Researcher: How does a nanobody grip a surface where greasy isoleucines and aromatic rings lie among charged lysines and glutamates? The target is a DUF5615 domain-containing protein from Flavobacterium.

Target sequence: MKFLCDVHIPIKLSKHISNKGFECIHINTILEKWLTTDDAIAKFSDLNDFLLITKDFDFKNSFLINKSPKKLLKINLGNISNTQLIEIFDQYISEIETVNKNHNLFMIEIDSHFIRVTSYP

Starting nanobody: QVQLVESGGGLVQAGGSLRLSCAASGRTSSIESVGWFRQAPGKERDIVAAIFWFVSVTYYADSVKGRFTISRDNAKNTVYLQMNSLKPEDTAVYYCNAVYYDEEEDSFPESWGQGTQVTVSS

The predicted pose of the binder on its target:
């Protein structure tokens, strides 16, 4: 599966995902933000079958209202170190892969003590 | 640092083809993505196409989809832009750009080439 990391996601997480053998793009490798709007980012993510990783409520709102981005991982953790975020990603990666295998339209929210999956169907 | 040199521009009639090359040197193992941009006189620089090093994804601007193809040759550290069915509105200076990873700064700086002129006559 492929991951797209939004601007607020640490570069260290994107490198960790790549080192685990997944395809991963950090939005900052997209020059001068030629994908400059949330709508353009969501479209790029959907066309290429990315799971978009974000902290931004605007992408959650867009998922709920417009069903785009089709595959969203929303990080709902407050102040958290890069090391802690990486550990949480590793804790849930198998479950994330299972959701991706079973659904084409979903949002996964990561909170301090649990994850929540919203899918259609 | 990554250095880029574009080549392959020139004058061509509408309907014709050109192949641009972007040769990379320096820290080429750190390249994350390469894009082709173009700038017509009095216009802003616009994305044409992009290719990513570690993900099997390409990007094309709507105006060039189906006519242009971006590719790379890792052995030569070179990215190509095959331009077919050229139109007068494709006339511009074409720039190659690379984004690479700077481990010390934990950042994605970019490098630009000097550009190569493409002129499409009617």
């Amino acid at each position: 599966m492929k991951f797209l990391c939004d601007v607020h996601i640490p570069i260290k997480l994107s490198k960790h995902i790549s080192n685990k053998g997944f395809e991963c793009i950090h939005i900052n490798t997209i020059l001068e933000k030629w994908l400059t709007t949330d709508d353009a980012i969501a479209k790029f993510s959907d066309l290429n079958d990315f799971l978009l990783i974000t902290k931004d409520f605007d992408f959650k709102n867009s998922f709920l209202i417009n069903k785009s981005p089709k595959k969203l991982l929303k990080i709902n953790l407050g102040n958290i170190s890069n090391t802690q975020l990486i550990e949480i990603f590793d804790q849930y990666i198998s479950e994330i892969e299972t959701v991706n295998k079973n659904h084409n339209l979903f949002m996964i929210e990561i909170d301090s003590h649990f994850i929540r999956v919203t899918s259609y169907p | 640092q990554v250095q880029l040199v574009e080549s392959g521009g020139g004058l061509v009639q509408a309907g014709g083809s050109l192949r641009l090359s972007c040769a990379a040197s320096g820290r080429t193992s750190s390249i994350e993505s390469v894009g082709w941009f173009r700038q017509a006189p009095g216009k802003e620089r616009d994305i044409v196409a992009a290719i990513f090093w570690f993900v099997s994804v390409t990007y094309y601007a709507d105006s060039v989809k189906g006519r242009f193809t971006i590719s790379r040759d890792n052995a030569k550290n070179t990215v190509y832009l095959q331009m077919n069915s050229l139109k007068p509105e494709d006339t511009a200076v074409y720039y190659c750009n690379a984004v690479y990873y700077d481990e010390e700064e934990d950042s994605f700086p970019e490098s630009w080439g000097q550009g190569t002129q493409v002129t499409v006559s009617s």

Modeller: It has to cover the nonpolar groups while leaving the charges access to water or a partner. All structures and binding effects here come from computation, not measurement. Numbering is sequential along each chain; mutated residues are the binder's, and the residues they contact are the target's.

Researcher: Take Y59N/Y101L/D106H/S107G. In CDR2, Y59 lies against W34 and F44. In CDR3, Y101 rests on K15, D106 touches I11 and pairs with K12, and S107 grazes I11. What is the consequence for binding?

Modeller: Reduced binding is predicted. N59 keeps both aromatic neighbours, but L101 hardly reaches K15 and H106 loses the salt bridge. A looser CDR3 may be responsible, though no mutation is isolated.

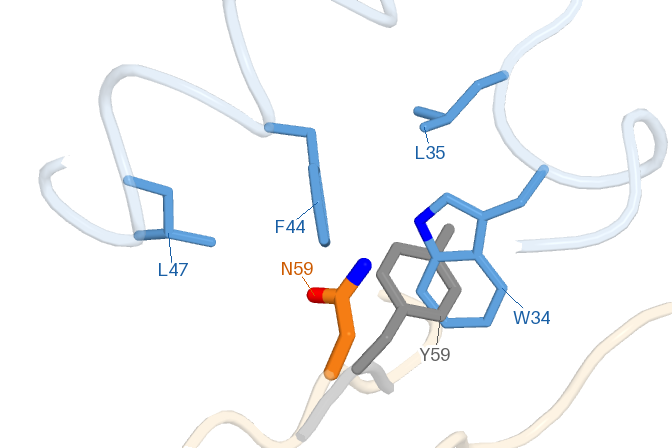
Y59N beside target W34 and F44, with the old side chain gray, the new one orange and target residues blue. Throughout, dashed lines are the polar contacts of just the one model drawn; some don't hold up in repeat predictions, and the text doesn't count them.

Researcher: In CDR2, F54 brushes E23, while V55 nestles against E23, C24, I25 and F50. Would F54R/V55R be a step backward?

Modeller: Yes, predicted binding worsens sharply. No reliable bound arrangement emerges, so there are no new contacts to interpret. Plausibly, a long, charged arginine cannot fit valine's largely nonpolar niche.

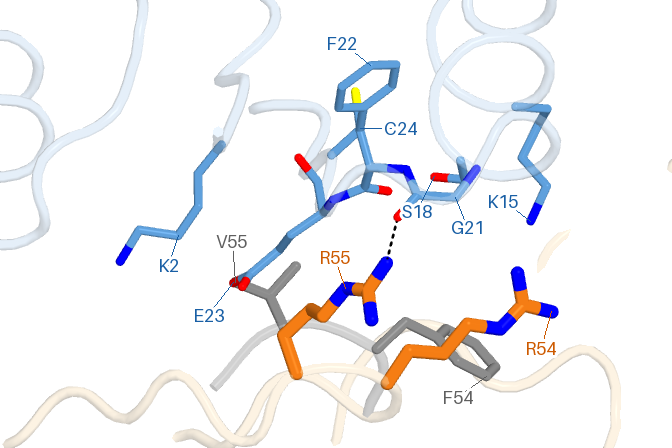
F54R/V55R near target K15, S18, E23 and C24.

Researcher: F108 in CDR3 spans I11, K15, H26, N28 and T29, and F54 skims E23. True or false: F54I/F108L binds less tightly than the current lead.

Modeller: True, according to the prediction. I54 makes only glancing contacts, L108 misses K15, and binder D106 loses its salt bridge. Leucine may cover this broad patch less well than a ring.

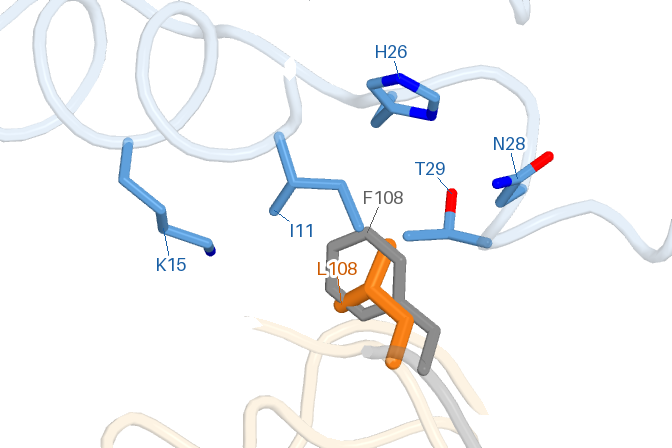
F108L with target I11, K15, H26, N28 and T29.

Researcher: Consider F52G/W53L/F54R/V99A. In CDR2, F52 sits on I25, I30 and F44, W53 has no lasting contact, and F54 grazes E23. CDR3's V99 touches T29 and L31. Is this expected to enhance or reduce affinity?

Modeller: It is expected to reduce it. G52 and L53 hold nothing steadily, R54 approaches the like-charged K15, and A99 keeps only T29. The binder shifts, perhaps because removing the F52 ring leaves a hydrophobic gap.

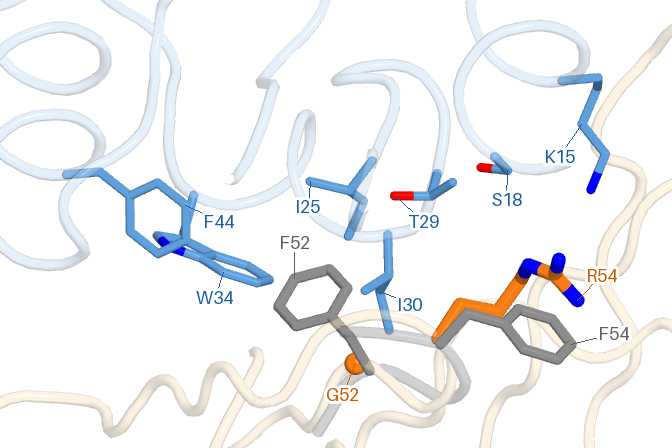
F52G and F54R among target K15, I25, I30 and F44.

Researcher: CDR3's E110 sits near target E32, another acid, and F54 still brushes E23. Where does F54Y/E110D land relative to the current lead?

Modeller: On par in the predictions, so the starting design stays. Y54 remains peripheral, and D110 forms a salt bridge with K33. Exposed ion pairs compete with water, which may explain the lack of gain.

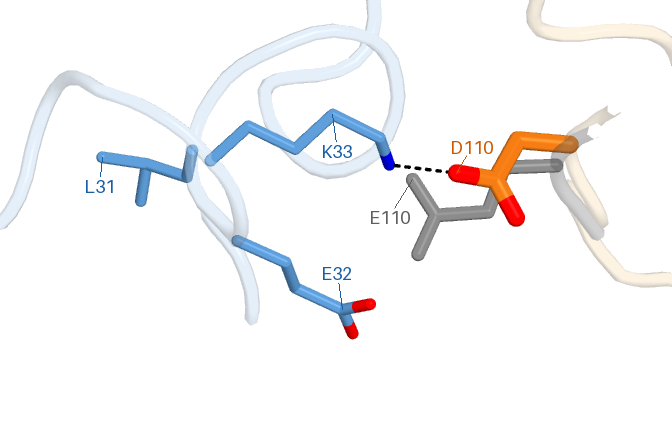
E110D beside target L31, E32 and K33.

Researcher: If we swap in F54R/V99A alone, giving up a light touch on E23 and valine's contacts with T29 and L31, does the binder hold on differently?

Modeller: Yes, it is predicted to hold on better, and this becomes the current lead. R54 lies near K15 and A99 retains T29. Binder F37 now touches target E32, and binder E110 hydrogen-bonds to that residue's backbone, while binder E32 loses its salt bridge to K15. These contacts don't clearly explain the gain. They also formed no part of a single-mutation test, but the earlier setback with this pair evidently came from adding F52G/W53L.

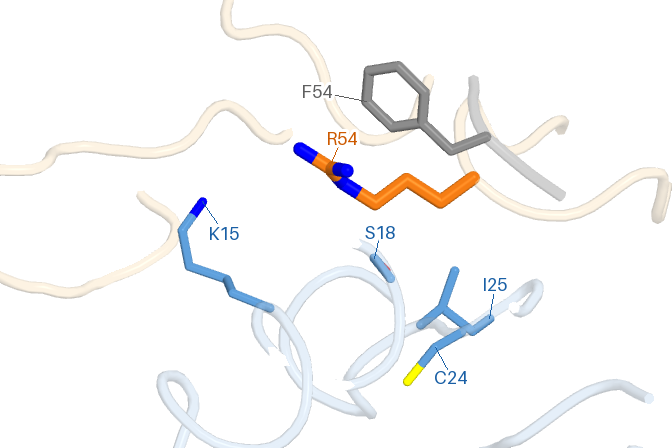
F54R near target K15, S18, C24 and I25.

Researcher: On that new lead, F52 covers I25, I30 and F44, and R54 neighbours K15. Summarise the effect of F52I/R54T.

Modeller: Greatly reduced binding, as modelled. I52 holds only I25, T54 skims E23 through I25, and binder S56 loses its backbone hydrogen bond to E23. Being hydrophobic is probably insufficient at 52 without a ring's reach.

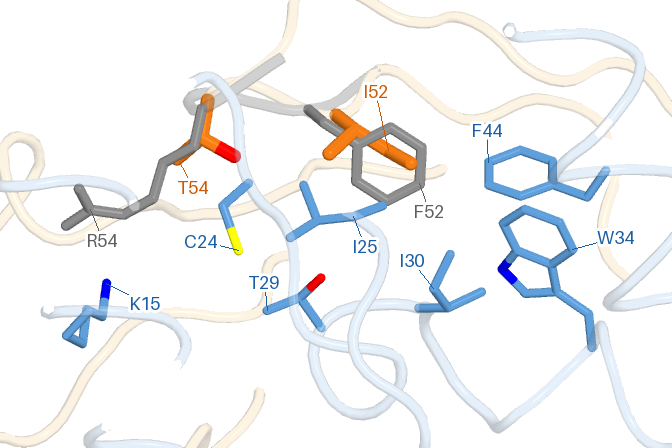
F52I/R54T with target K15, I25, I30 and F44.

Researcher: Y101 leans on K15, and F108 covers I11, H26, N28 and T29. Would Y101D/F108Q set the binder back?

Modeller: Yes, by a long way in the prediction. D101 gains a salt bridge with K15, but Q108 keeps only T29 and the binder shifts. One ion pair apparently cannot replace the packing of two rings.

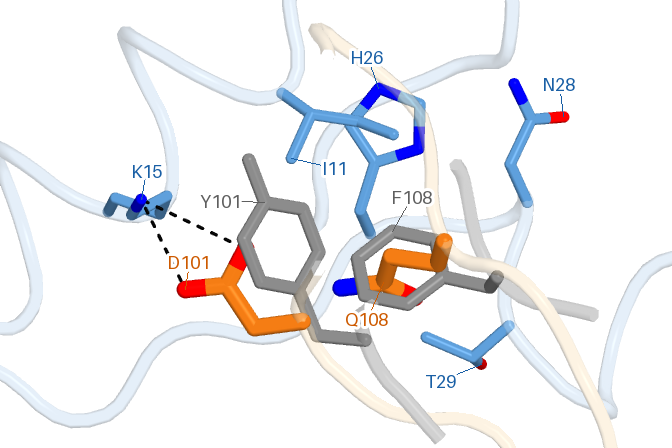
Y101D/F108Q with target I11, K15, H26, N28 and T29.

Researcher: Next is F52S/T58Q/N97M/E110M. F52 covers its hydrophobic trio and CDR2's T58 grazes N48. CDR3's N97 and E110 touch L31, with E110 also bonding to target E32's backbone. True or false: binding weakens.

Modeller: True; predicted binding is far weaker. M97 finds I30, but S52 scarcely reaches I25, and Q58 and M110 have no stable partners. Losing the ring at 52 is a likely contributor.

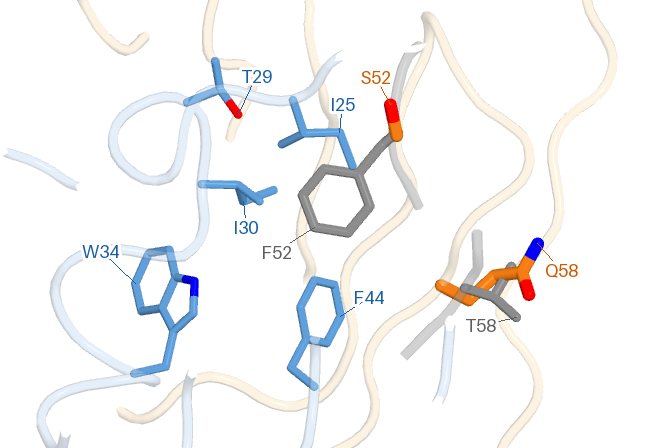
F52S and T58Q with target I25, I30, W34 and F44.

Researcher: Y59 lies on W34 and F44, while D106 now only skims I11 and K12. Should Y59R/D106M raise or lower affinity?

Modeller: It is expected to lower it. M106 settles against K12, but R59 keeps only W34, and binder E110 loses its hydrogen bond. Tyrosine may suit the aromatic pair better.

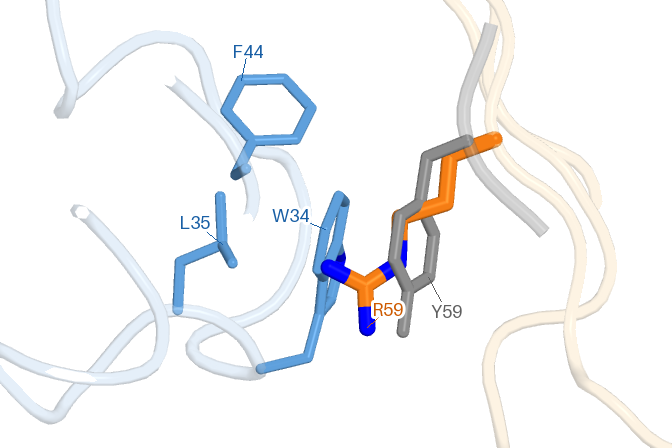
Y59R beside target W34, L35 and F44.

Researcher: CDR2's V57 fits against F44, N48 and F50, and CDR3's A98 brushes L31. Where does V57W/A98V land?

Modeller: Far below the current lead in predicted binding. V98 still only brushes L31. W57 hydrogen-bonds to N48 but loses F50, while binder F52 loses F44 and V55 loses F50. The bulky indole probably pries its neighbours away.

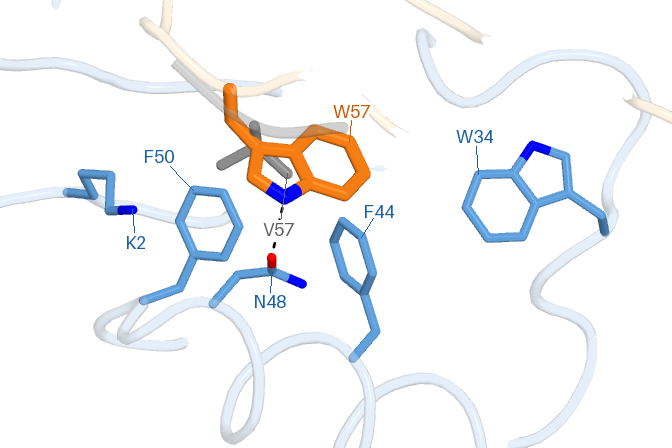
V57W among target F44, N48 and F50.

Researcher: With F52 on I25, I30 and F44, and Y101 on K15, does swapping in F52S/Y101F change the hold?

Modeller: Yes, the modelled hold is much weaker. F101 keeps K15 and adds I11, whereas S52 only grazes I25 and I30, and binder S56 loses its bond to E23. Since 101 keeps its ring, the serine is the likelier cause.

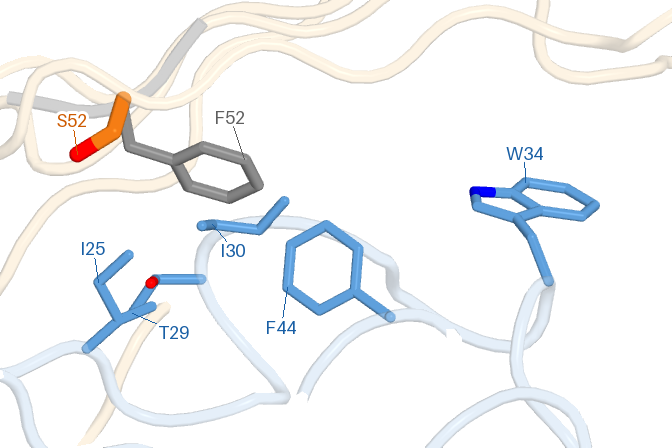
F52S with target I25, I30 and F44.

Researcher: V55 meets E23, C24, I25 and F50, and S107 grazes I11. What does V55I/S107A do to binding?

Modeller: The prediction is reduced binding. A107 still just grazes I11, and I55 loses C24. The niche at 55 may be too snug for an extra carbon.

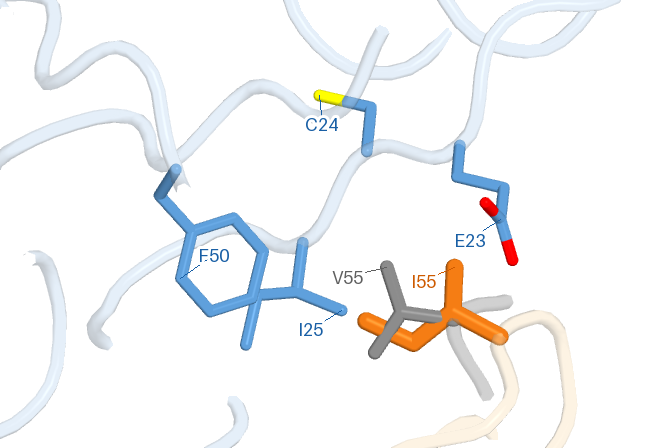
V55I against target E23, C24, I25 and F50.

Researcher: Y59 contacts W34 and F44; E110 contacts L31 and target E32's backbone. Would Y59R/E110W be a step backward?

Modeller: Yes, computed binding worsens. R59 keeps both rings and forms a salt bridge with target E32, but W110 holds only L31, and binder F37 and W112 lose target E32. Those losses may outweigh the new ion pair.

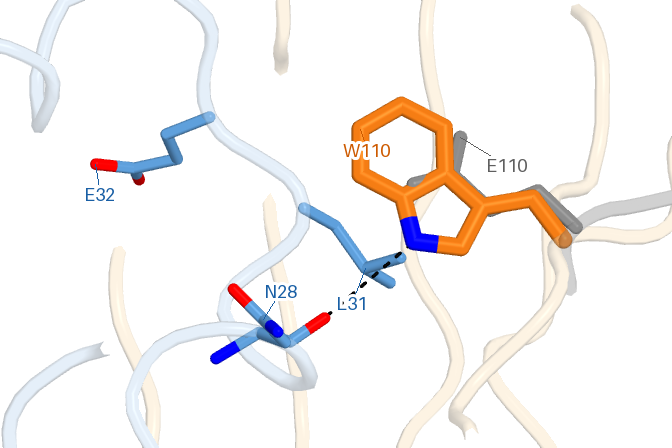
E110W near target N28, L31 and E32.

Researcher: CDR1's S33 hydrogen-bonds to T29's backbone, A99 touches T29, S107 skims I11, and F108 covers I11, H26, N28 and T29. True or false: S33A/A99G/S107A/F108Y binds less tightly than the current lead.

Modeller: False; it is predicted to bind more tightly and takes the lead. A33 trades the hydrogen bond for contact with I30, G99 grazes T29 and I30, A107 stays marginal, and Y108 keeps I11, N28 and T29. Binder A50 regains W34, and binder E32 pairs with K15 again. Smaller side chains may let the surfaces settle together, but no single mutation can take the credit.

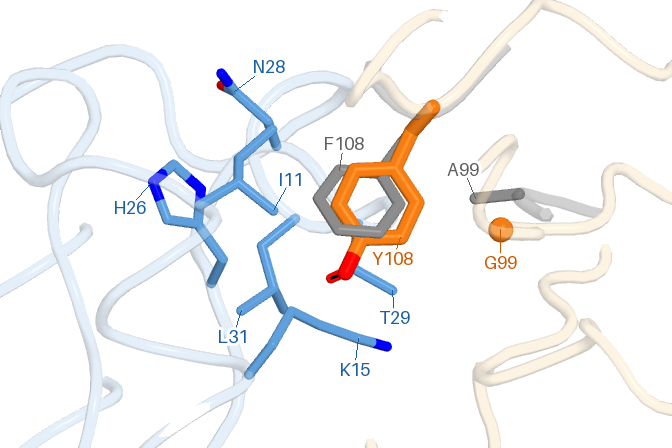
F108Y and A99G with target I11, N28, T29 and L31.

Researcher: Which design is best overall?

Modeller: That one, carrying S33A/F54R/A99G/S107A/F108Y. Its predicted binding is far better than the starting design's, with a confidently modelled interface.

Final nanobody: QVQLVESGGGLVQAGGSLRLSCAASGRTSSIEAVGWFRQAPGKERDIVAAIFWRVSVTYYADSVKGRFTISRDNAKNTVYLQMNSLKPEDTAVYYCNAGYYDEEEDAYPESWGQGTQVTVSS

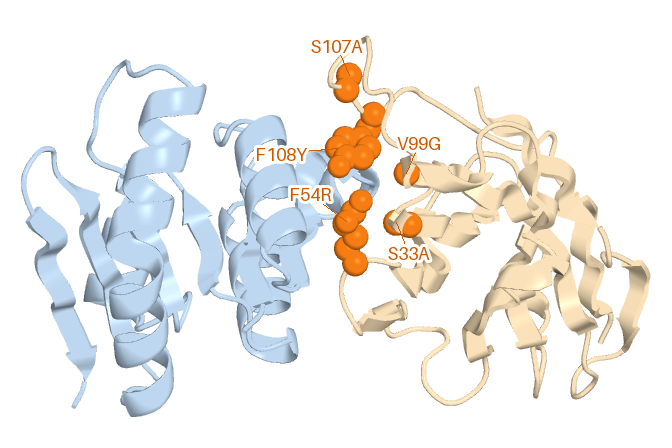
The final complex, with the target pale blue, the binder pale orange and side chains that differ from the start as orange spheres.

Researcher: So what does this target want from a binder?

Modeller: The predictions favor a hydrophobic CDR2 core: F52 over target I25 and I30, compact valines at 55 and 57 beside target F50, and Y59 against target W34 and F44. Framework F37 and I47 also cover W34. In CDR3, they favor rings at 101 and 108 around target I11, K15 and T29.

Small residues at binder 33 and 99 and arginine at 54 accompany the gains, though always in combination with other mutations. Binder acids E32, D106 and E110 end up paired with target K15, K12 and K33, respectively.

The predictions argue against removing the rings at 52, 59 or 108, enlarging 55 or 57, or sacrificing packing for one new salt bridge or hydrogen bond.